User: The target is a sigma 54 modulation/S30EA-like ribosomal protein from Flavobacterium: MQIQYNISNIGEEDQRIVERLDDLFNSNLSRFTEKITRLEVHLSDENSHKEGQNDKRCMLEARIAGVSPIAVTSQASSFDEASKIASGKLKNKLDTIFDKLKN

My starting antibody Fv is: VH: EVQLVESGGGLVQPGGSLRLSCAASGFTFSRSDISWVRQAPGKGLEWVASIDPRDGVTDYADSVKGRFTISADTSKNTAYLQMNSLRAEDTAVYYCARLKHYLIAFDLWGQGTLVTVSS VL: DIQMTQSPSSLSASVGDRVTITCRASQDIIYFLAWYQQKPGKAPKLLIYSAKNLQSGVPSRFSGSGSGTDFTLTISSLQPEDFATYYCQQNLLKPWTFGQGTKVEIK

The two are predicted to dock like this:
Amino acid sequence: MQIQYNISNIGEEDQRIVERLDDLFNSNLSRFTEKITRLEVHLSDENSHKEGQNDKRCMLEARIAGVSPIAVTSQASSFDEASKIASGKLKNKLDTIFDKLKN
Amino acid sequence: EVQLVESGGGLVQPGGSLRLSCAASGFTFSRSDISWVRQAPGKGLEWVASIDPRDGVTDYADSVKGRFTISADTSKNTAYLQMNSLRAEDTAVYYCARLKHYLIAFDLWGQGTLVTVSS
Amino acid sequence: DIQMTQSPSSLSASVGDRVTITCRASQDIIYFLAWYQQKPGKAPKLLIYSAKNLQSGVPSRFSGSGSGTDFTLTISSLQPEDFATYYCQQNLLKPWTFGQGTKVEIK
Repeated sequence: MQIQYNISNIGEEDQRIVERLDDLFNSNLSRFTEKITRLEVHLSDENSHKEGQNDKRCMLEARIAGVSPIAVTSQASSFDEASKIASGKLKNKLDTIFDKLKN
Repeated sequence: EVQLVESGGGLVQPGGSLRLSCAASGFTFSRSDISWVRQAPGKGLEWVASIDPRDGVTDYADSVKGRFTISADTSKNTAYLQMNSLRAEDTAVYYCARLKHYLIAFDLWGQGTLVTVSS
Repeated sequence: DIQMTQSPSSLSASVGDRVTITCRASQDIIYFLAWYQQKPGKAPKLLIYSAKNLQSGVPSRFSGSGSGTDFTLTISSLQPEDFATYYCQQNLLKPWTFGQGTKVEIK
């Protein structure tokens, strides 16, 4: 599973967040790592001007051979939390899809 | 302004070749899958091929495998459909279409280009 | 391949009528279903994505419903500009396939 990051307005320490998120996604999506050819991760700060409540967004898109792209999004107070929630949503969608593809 | 413009259609003899172009403007080409969808005169829609411009992964309908090749040039924001060994049943209007970001639907279509395969 | 069967193939209706078009998939496609409108000489136009979500700029008289294998497009009050051919499409598995179309004509 190849993981690609697109991070907006996060600062200079992008490498440290990437290392944590690599571990998170490989762990939470471990059942699908052979099927996912590319996981795209988009992190953005949606509304950071005044009120920081749930303004960090994580969007995940999984690319799987022969299947349409599967995307989820989540918002939370931190990128780590948003990413954890999004990875759970993606896992649930993939569980449903692959259960249906069996028959 | 977001648009797709097809070109390269025309009249060609059976066994001939033709190359279609799909020029994109107003959006980031590398973040969208591009497909070709065709419609024979008086008939319905048929998906033909798709490409992910970021990694070059392609897929084809069985009816065109081995004869058609989809490609993309991200520096020109253009996708191509190389059509070889053309048959009468390939006669159709060919549309290029964008798969909407994270959605699984064609939200942007070109105007179409007519390909006629006739003796 | 996943086969998509629309019903009816054509219908006649008057302005103001409620119109219902159905689409059946040959296997479970969850919610991976889109609806398109096509007028003669024009490209298709996306109406509904993911079975029930209205595309931006599409009038609210259009709605989609269903999941699994059975899906419905509804036009709550038919307008003159709604006379067109409508296609459903599954986009769960390639090859992506379209229904045969439903032509909506003025009565």

Where does it sit?

Expert: It is modelled across the target's strands, around R38, E40 and R63, over the G66 to P69 loop, and against the helix carrying I97 and K100. VH mainly covers the strands, and VL the loop and helix. Every structure and effect here is a computed prediction, not a measurement. Numbering is sequential along each chain.

User: VL F32, in CDR-L1, rests against target I70 and I97. In the model, does F to D at position 32 tighten or loosen the complex?

Expert: It loosens it greatly, leaving no reliable pose. A small, charged carboxylate is probably a poor partner for two hydrophobic isoleucines. The starting design remains the baseline.

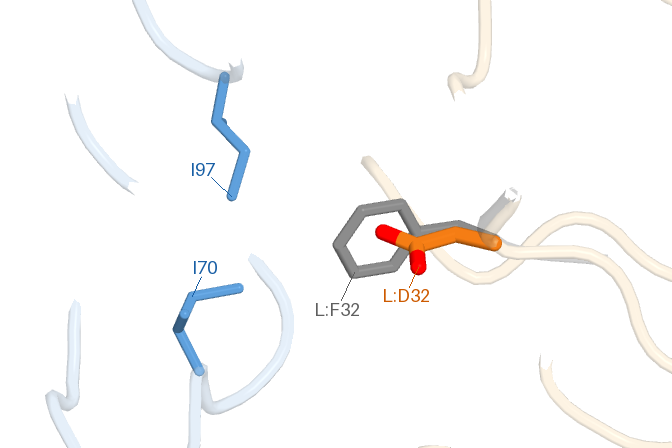
VL F to D at position 32, overlaid on the earlier pose by target I70 and I97, with the old side chain gray, the new one orange and target residues blue. In every panel, a dashed line is a polar contact in that particular model; the text follows the consensus of the predictions, so the two can differ.

User: VL L92, in CDR-L3, forms a backbone-to-backbone hydrogen bond with target S68. Does L to M at position 92 outperform the baseline?

Expert: No, it is predicted to underperform badly, and the model cannot place it with confidence. Methionine offers the same backbone groups, so leucine's branched shape may be what holds this loop in place.

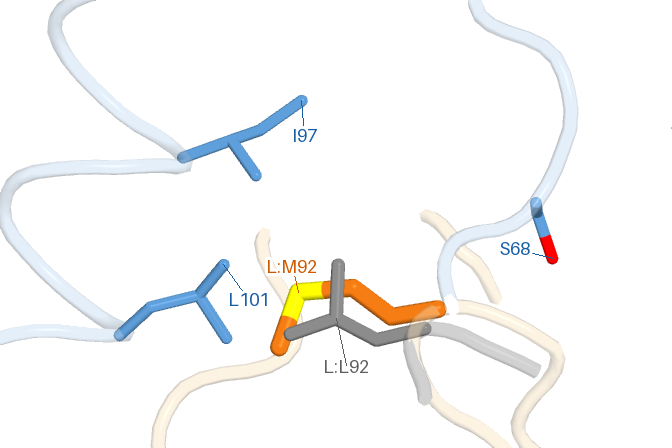
VL L to M at position 92, with target S68, I97 and L101.

User: VL K94, in the same loop, hydrogen-bonds through its backbone to that of target G66. Is K to Y at position 94 worth synthesizing for tighter binding?

Expert: Yes, likely worth it: predicted binding improves, and this becomes the baseline. VL Y94 keeps the bond and lies against target G66 and V67, while VL L93 also gains contact with V67. The flat ring probably covers this loop better than a flexible lysine.

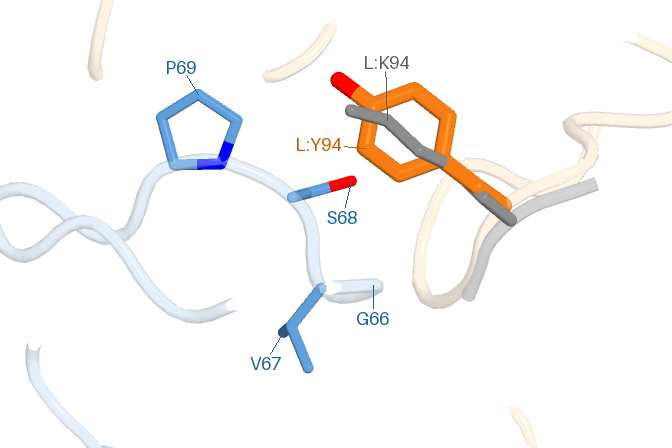
VL K to Y at position 94, with target G66 through P69.

User: VH H101, in CDR-H3, hydrogen-bonds to target E61 and presses against it. Is the variant with H to S at position 101 a stronger binder?

Expert: No, it is predicted to be weaker, so histidine stays. Serine keeps the hydrogen bond but trades packing on E61 for packing on target P69. That exchange does not clearly explain the drop.

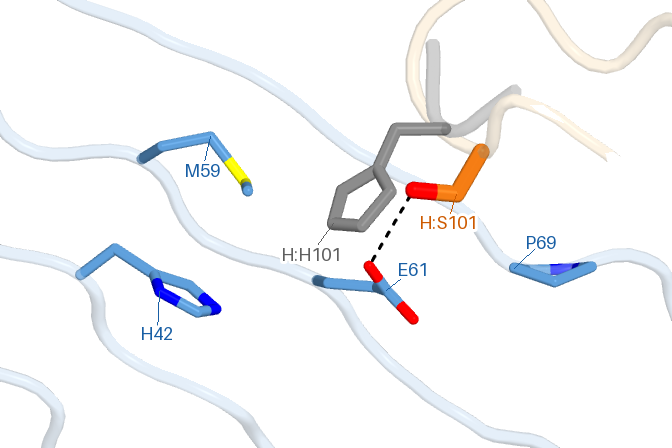
VH H to S at position 101, with target H42, M59, E61 and P69.

User: VL W96, in CDR-L3, both packs against and hydrogen-bonds to target S68. True or false: W to A at position 96 would favor binding.

Expert: False; the model says it would disfavor binding. Alanine makes no lasting target contact, though VH H101 now meets target P69. A methyl group presumably cannot replace the indole's broad surface and hydrogen-bond donor.

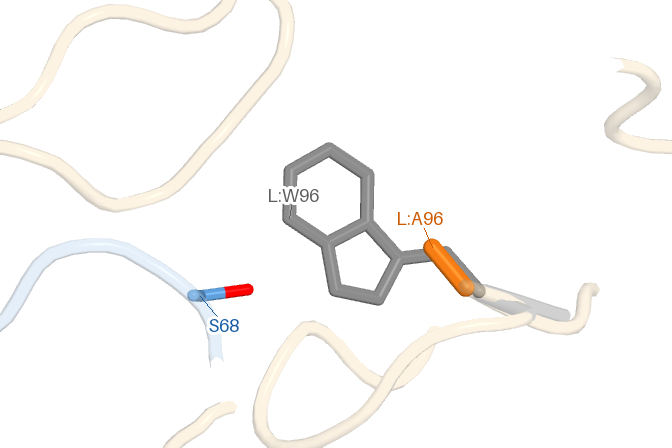
VL W to A at position 96, with target S68.

User: Back to VL F32, against target I70 and I97. Tell me whether F to L at position 32 leaves binding better or worse.

Expert: Far worse in the prediction, with no dependable pose. Leucine is hydrophobic too, so that property alone seems insufficient. The ring's reach or flatness may matter.

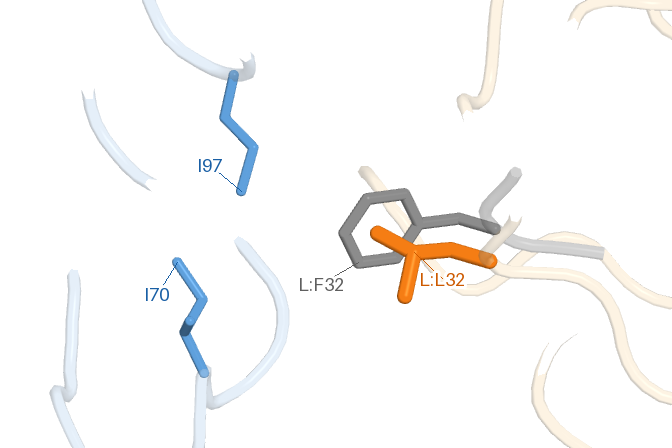
VL F to L at position 32, with target I70 and I97.

User: At that same contact, does VL F to R at position 32 tighten or loosen the modelled complex?

Expert: It loosens it severely, and the placement is again uncertain. Arginine has length, but probably brings an unpaired charge to a nonpolar patch. Phenylalanine stays.

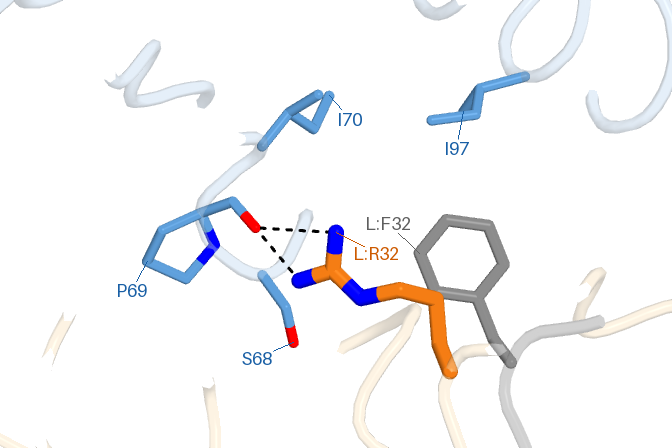
VL F to R at position 32, with target S68, P69, I70 and I97.

User: VH H101 still has its hydrogen bond and packing with target E61. Does H to K at position 101 outperform the baseline?

Expert: No, they are predicted to perform alike, so the baseline holds. Lysine packs against E61 and forms a salt bridge with it, but sits near the positive target R63. Meanwhile VH R54 loses both its own bridge to E61 and its proximity to R63, and VL L92 gains a hydrogen bond to target S68. The gains and losses may cancel.

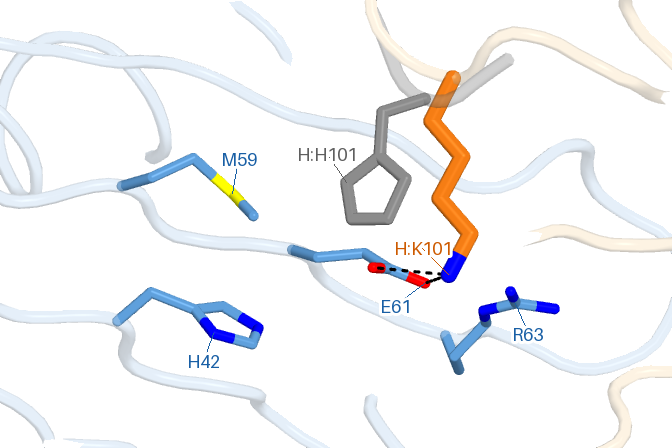
VH H to K at position 101, with target H42, M59, E61 and R63.

User: VL Y31, in CDR-L1, only grazes target K93 in the baseline. Is Y to E at position 31 worth synthesizing?

Expert: Yes, likely: it is predicted to bind better and becomes the baseline. Yet glutamate makes no steady target contact. Elsewhere, VH R54 gains a hydrogen bond to target Q4, gives up its bridge to E61 and leaves the like-charged R63. A negative charge near the target's lysines might help, but the contacts do not settle the cause.

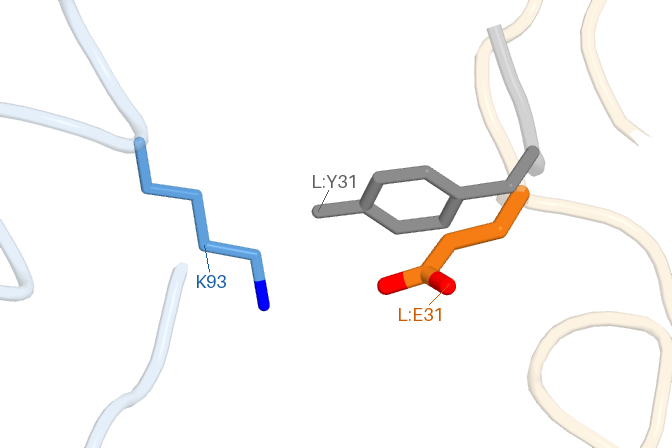
VL Y to E at position 31, with target K93.

User: With VL E31 in place, VH H101 touches target E61 as before. Is H to S at position 101 a stronger binder now?

Expert: No, it is expected to bind about as well, and is not kept. Serine retains the E61 hydrogen bond without the packing, and VH R54 releases target Q4. The earlier penalty evidently depends on the background, for reasons the contacts leave unclear.

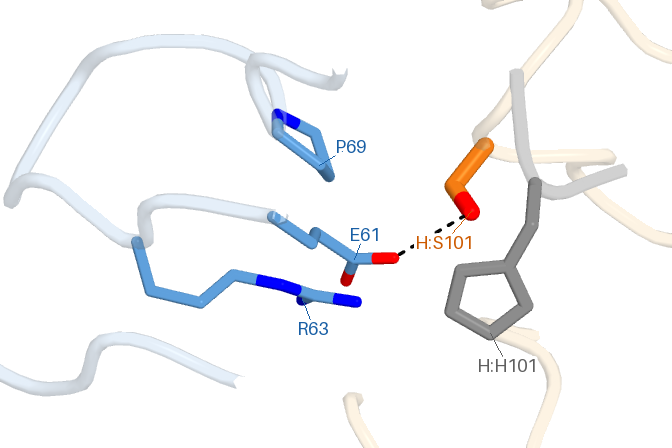
VH H to S at position 101, with target E61, R63 and P69.

User: VH L99, in CDR-H3, sits against target P69. True or false: L to Y at position 99 would favor binding.

Expert: False; it is predicted to disfavor binding strongly. Tyrosine still meets P69, while VH R54 swaps its bond to target Q4 for a salt bridge with E61. The larger, polar-tipped ring may crowd this spot, though the contacts alone do not account for so large a loss.

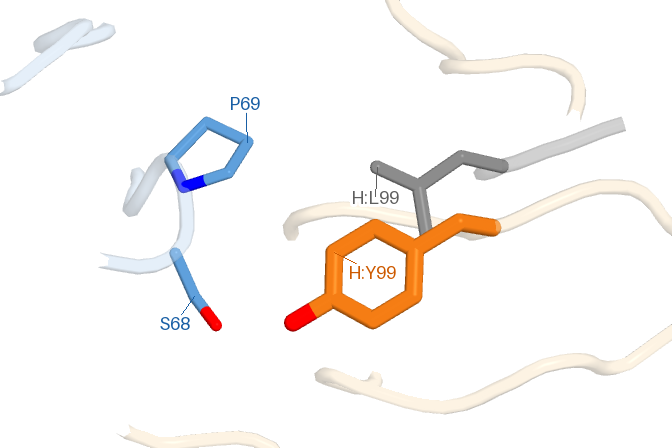
VH L to Y at position 99, with target S68 and P69.

User: VH R31, in CDR-H1, just brushes target N6 in the baseline. Tell me whether R to P at position 31 leaves binding better or worse.

Expert: Neither; computed binding looks about equal, and arginine stays. Proline has no consistent contact with the target, and there was probably little to lose at this edge.

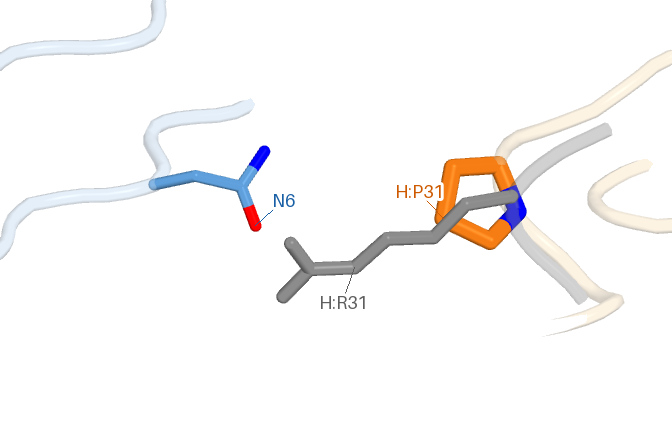
VH R to P at position 31, with target N6.

User: VH I104, in CDR-H3, lightly touches target S68 and P69. Does I to V at position 104 tighten or loosen the complex?

Expert: Neither; the modelled complex is about as tight, so the baseline stands. Valine skims the same residues, and VH R54 gains packing against target R38. The missing carbon apparently contributed little.

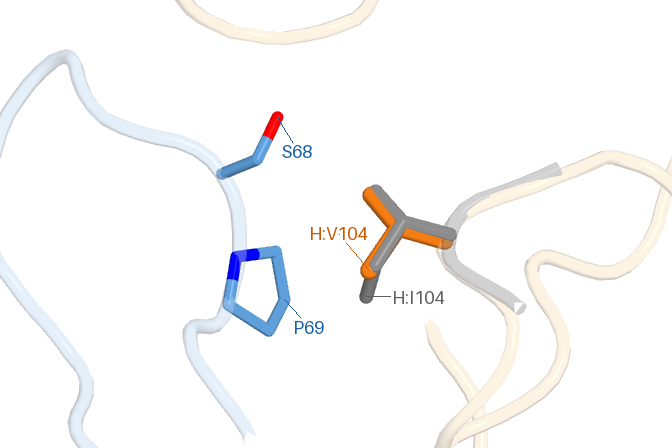
VH I to V at position 104, with target S68 and P69.

User: VL F32 still lies on target I70 and I97. Does F to I at position 32 outperform the baseline?

Expert: No, it underperforms by a wide predicted margin. Isoleucine holds no stable contact, and packing is also lost between VL I30 and target T96, and between VL L92 and target I97. The ring may support its neighbors' fit against the helix as well as its own.

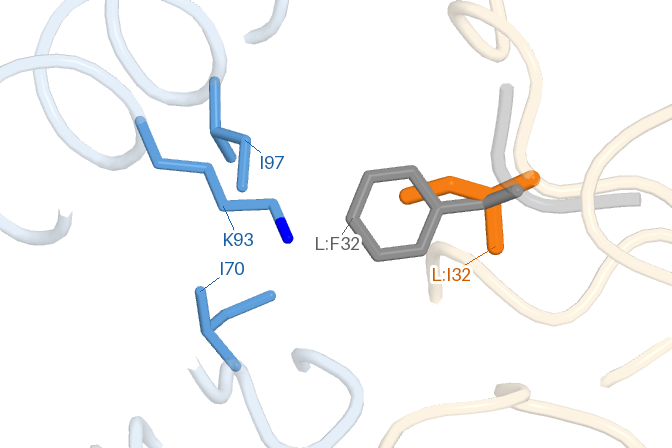
VL F to I at position 32, with target I70, K93 and I97.

User: VH D55, in CDR-H2, forms a salt bridge with target R38. Is D to M at position 55 worth synthesizing?

Expert: Probably not; predicted binding looks unchanged, and aspartate stays. Methionine lies along R38 instead, and VH R54 loses its bond to target Q4. Packing may compensate for the bridge, especially as VH D52 also pairs with R38.

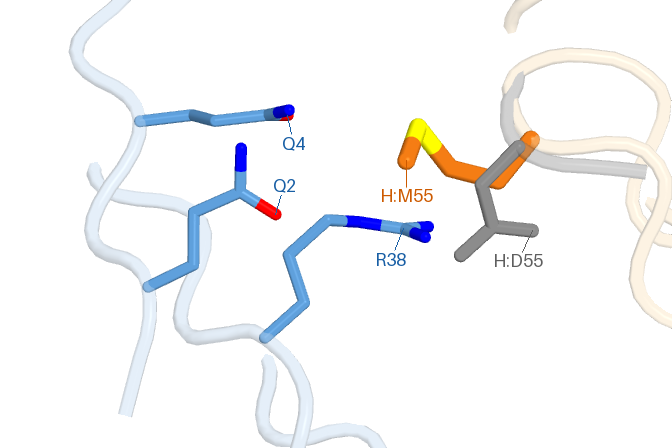
VH D to M at position 55, with target Q2, Q4 and R38.

User: What about F to Y at position 32 in VL, where the ring meets target I70 and I97? Is that a stronger binder?

Expert: No, it binds about as well in the model, so phenylalanine remains. Tyrosine preserves both contacts. Given the losses with D, L, R and I, this suggests that the aromatic ring is what counts, with the hydroxyl merely tolerated.

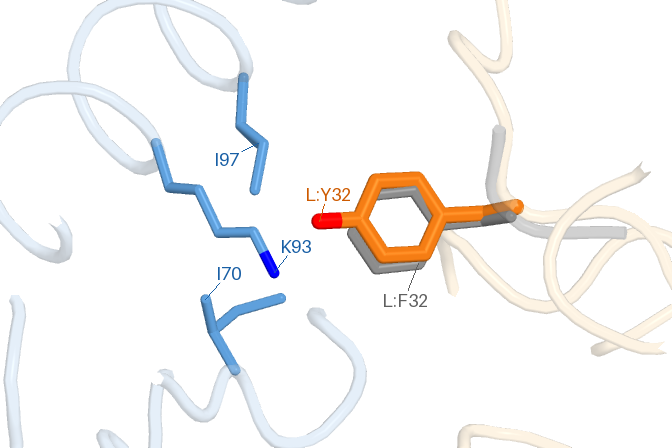
VL F to Y at position 32, with target I70, K93 and I97.

User: VH Y102, in CDR-H3, packs against target A71 and T73 in the baseline. True or false: Y to L at position 102 would favor binding.

Expert: True, by the prediction, and it becomes the baseline. Leucine keeps A71 and exchanges T73 for target M59 and V72, while VH R54 lets go of target Q4. A compact aliphatic side chain probably nestles better into this nonpolar patch on the strands.

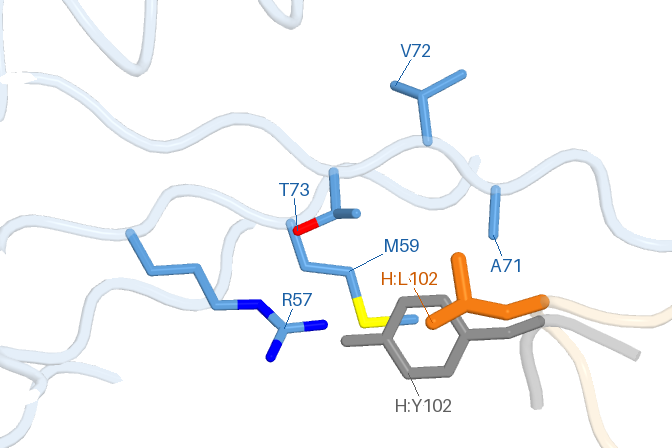
VH Y to L at position 102, with target R57, M59, A71, V72 and T73.

User: Which design comes out best?

Expert: It combines three substitutions: K to Y at position 94 and Y to E at position 31 in VL, and Y to L at position 102 in VH. It is predicted to bind far better than the start, with a confidently modelled interface.

Its sequence is: VH: EVQLVESGGGLVQPGGSLRLSCAASGFTFSRSDISWVRQAPGKGLEWVASIDPRDGVTDYADSVKGRFTISADTSKNTAYLQMNSLRAEDTAVYYCARLKHLLIAFDLWGQGTLVTVSS VL: DIQMTQSPSSLSASVGDRVTITCRASQDIIEFLAWYQQKPGKAPKLLIYSAKNLQSGVPSRFSGSGSGTDFTLTISSLQPEDFATYYCQQNLLYPWTFGQGTKVEIK

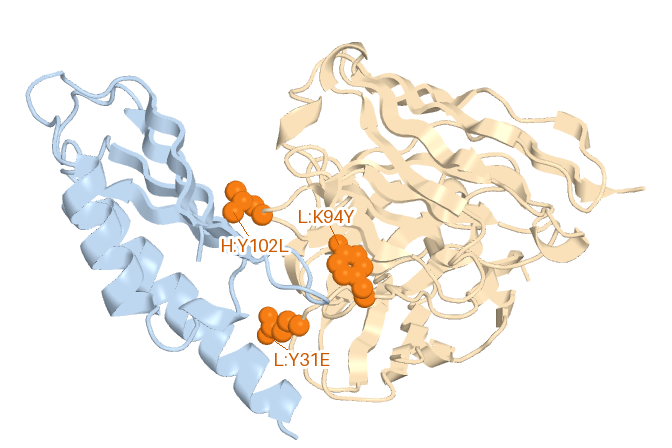
The final complex, with the target pale blue, the binder pale orange and side chains that differ from the start as orange spheres.

User: What does this target want from a binder?

Expert: The predictions favor an aromatic ring, F or Y, at VL 32 against target I70 and I97. Along the target's G66 to P69 loop, they favor backbone hydrogen bonds from CDR-L3, with leucine at VL 92, tyrosine at VL 94, tryptophan at VL 96 and leucine at VH 99. Leucine at VH 102 suits target M59, A71 and V72, and glutamate is preferred to tyrosine at VL 31 despite lacking a steady contact.

Salt bridges join VH D33 and D52 to target R63, VH D52 to R38, VH R54 to E40 and VL D28 to K100, though no substitution tests these. VH 31, 55 and 104 tolerate the changes tried, and histidine or lysine at VH 101 can engage target E61.

The predictions argue against charged or aliphatic residues at VL 32, methionine at VL 92, alanine at VL 96 and tyrosine at VH 99.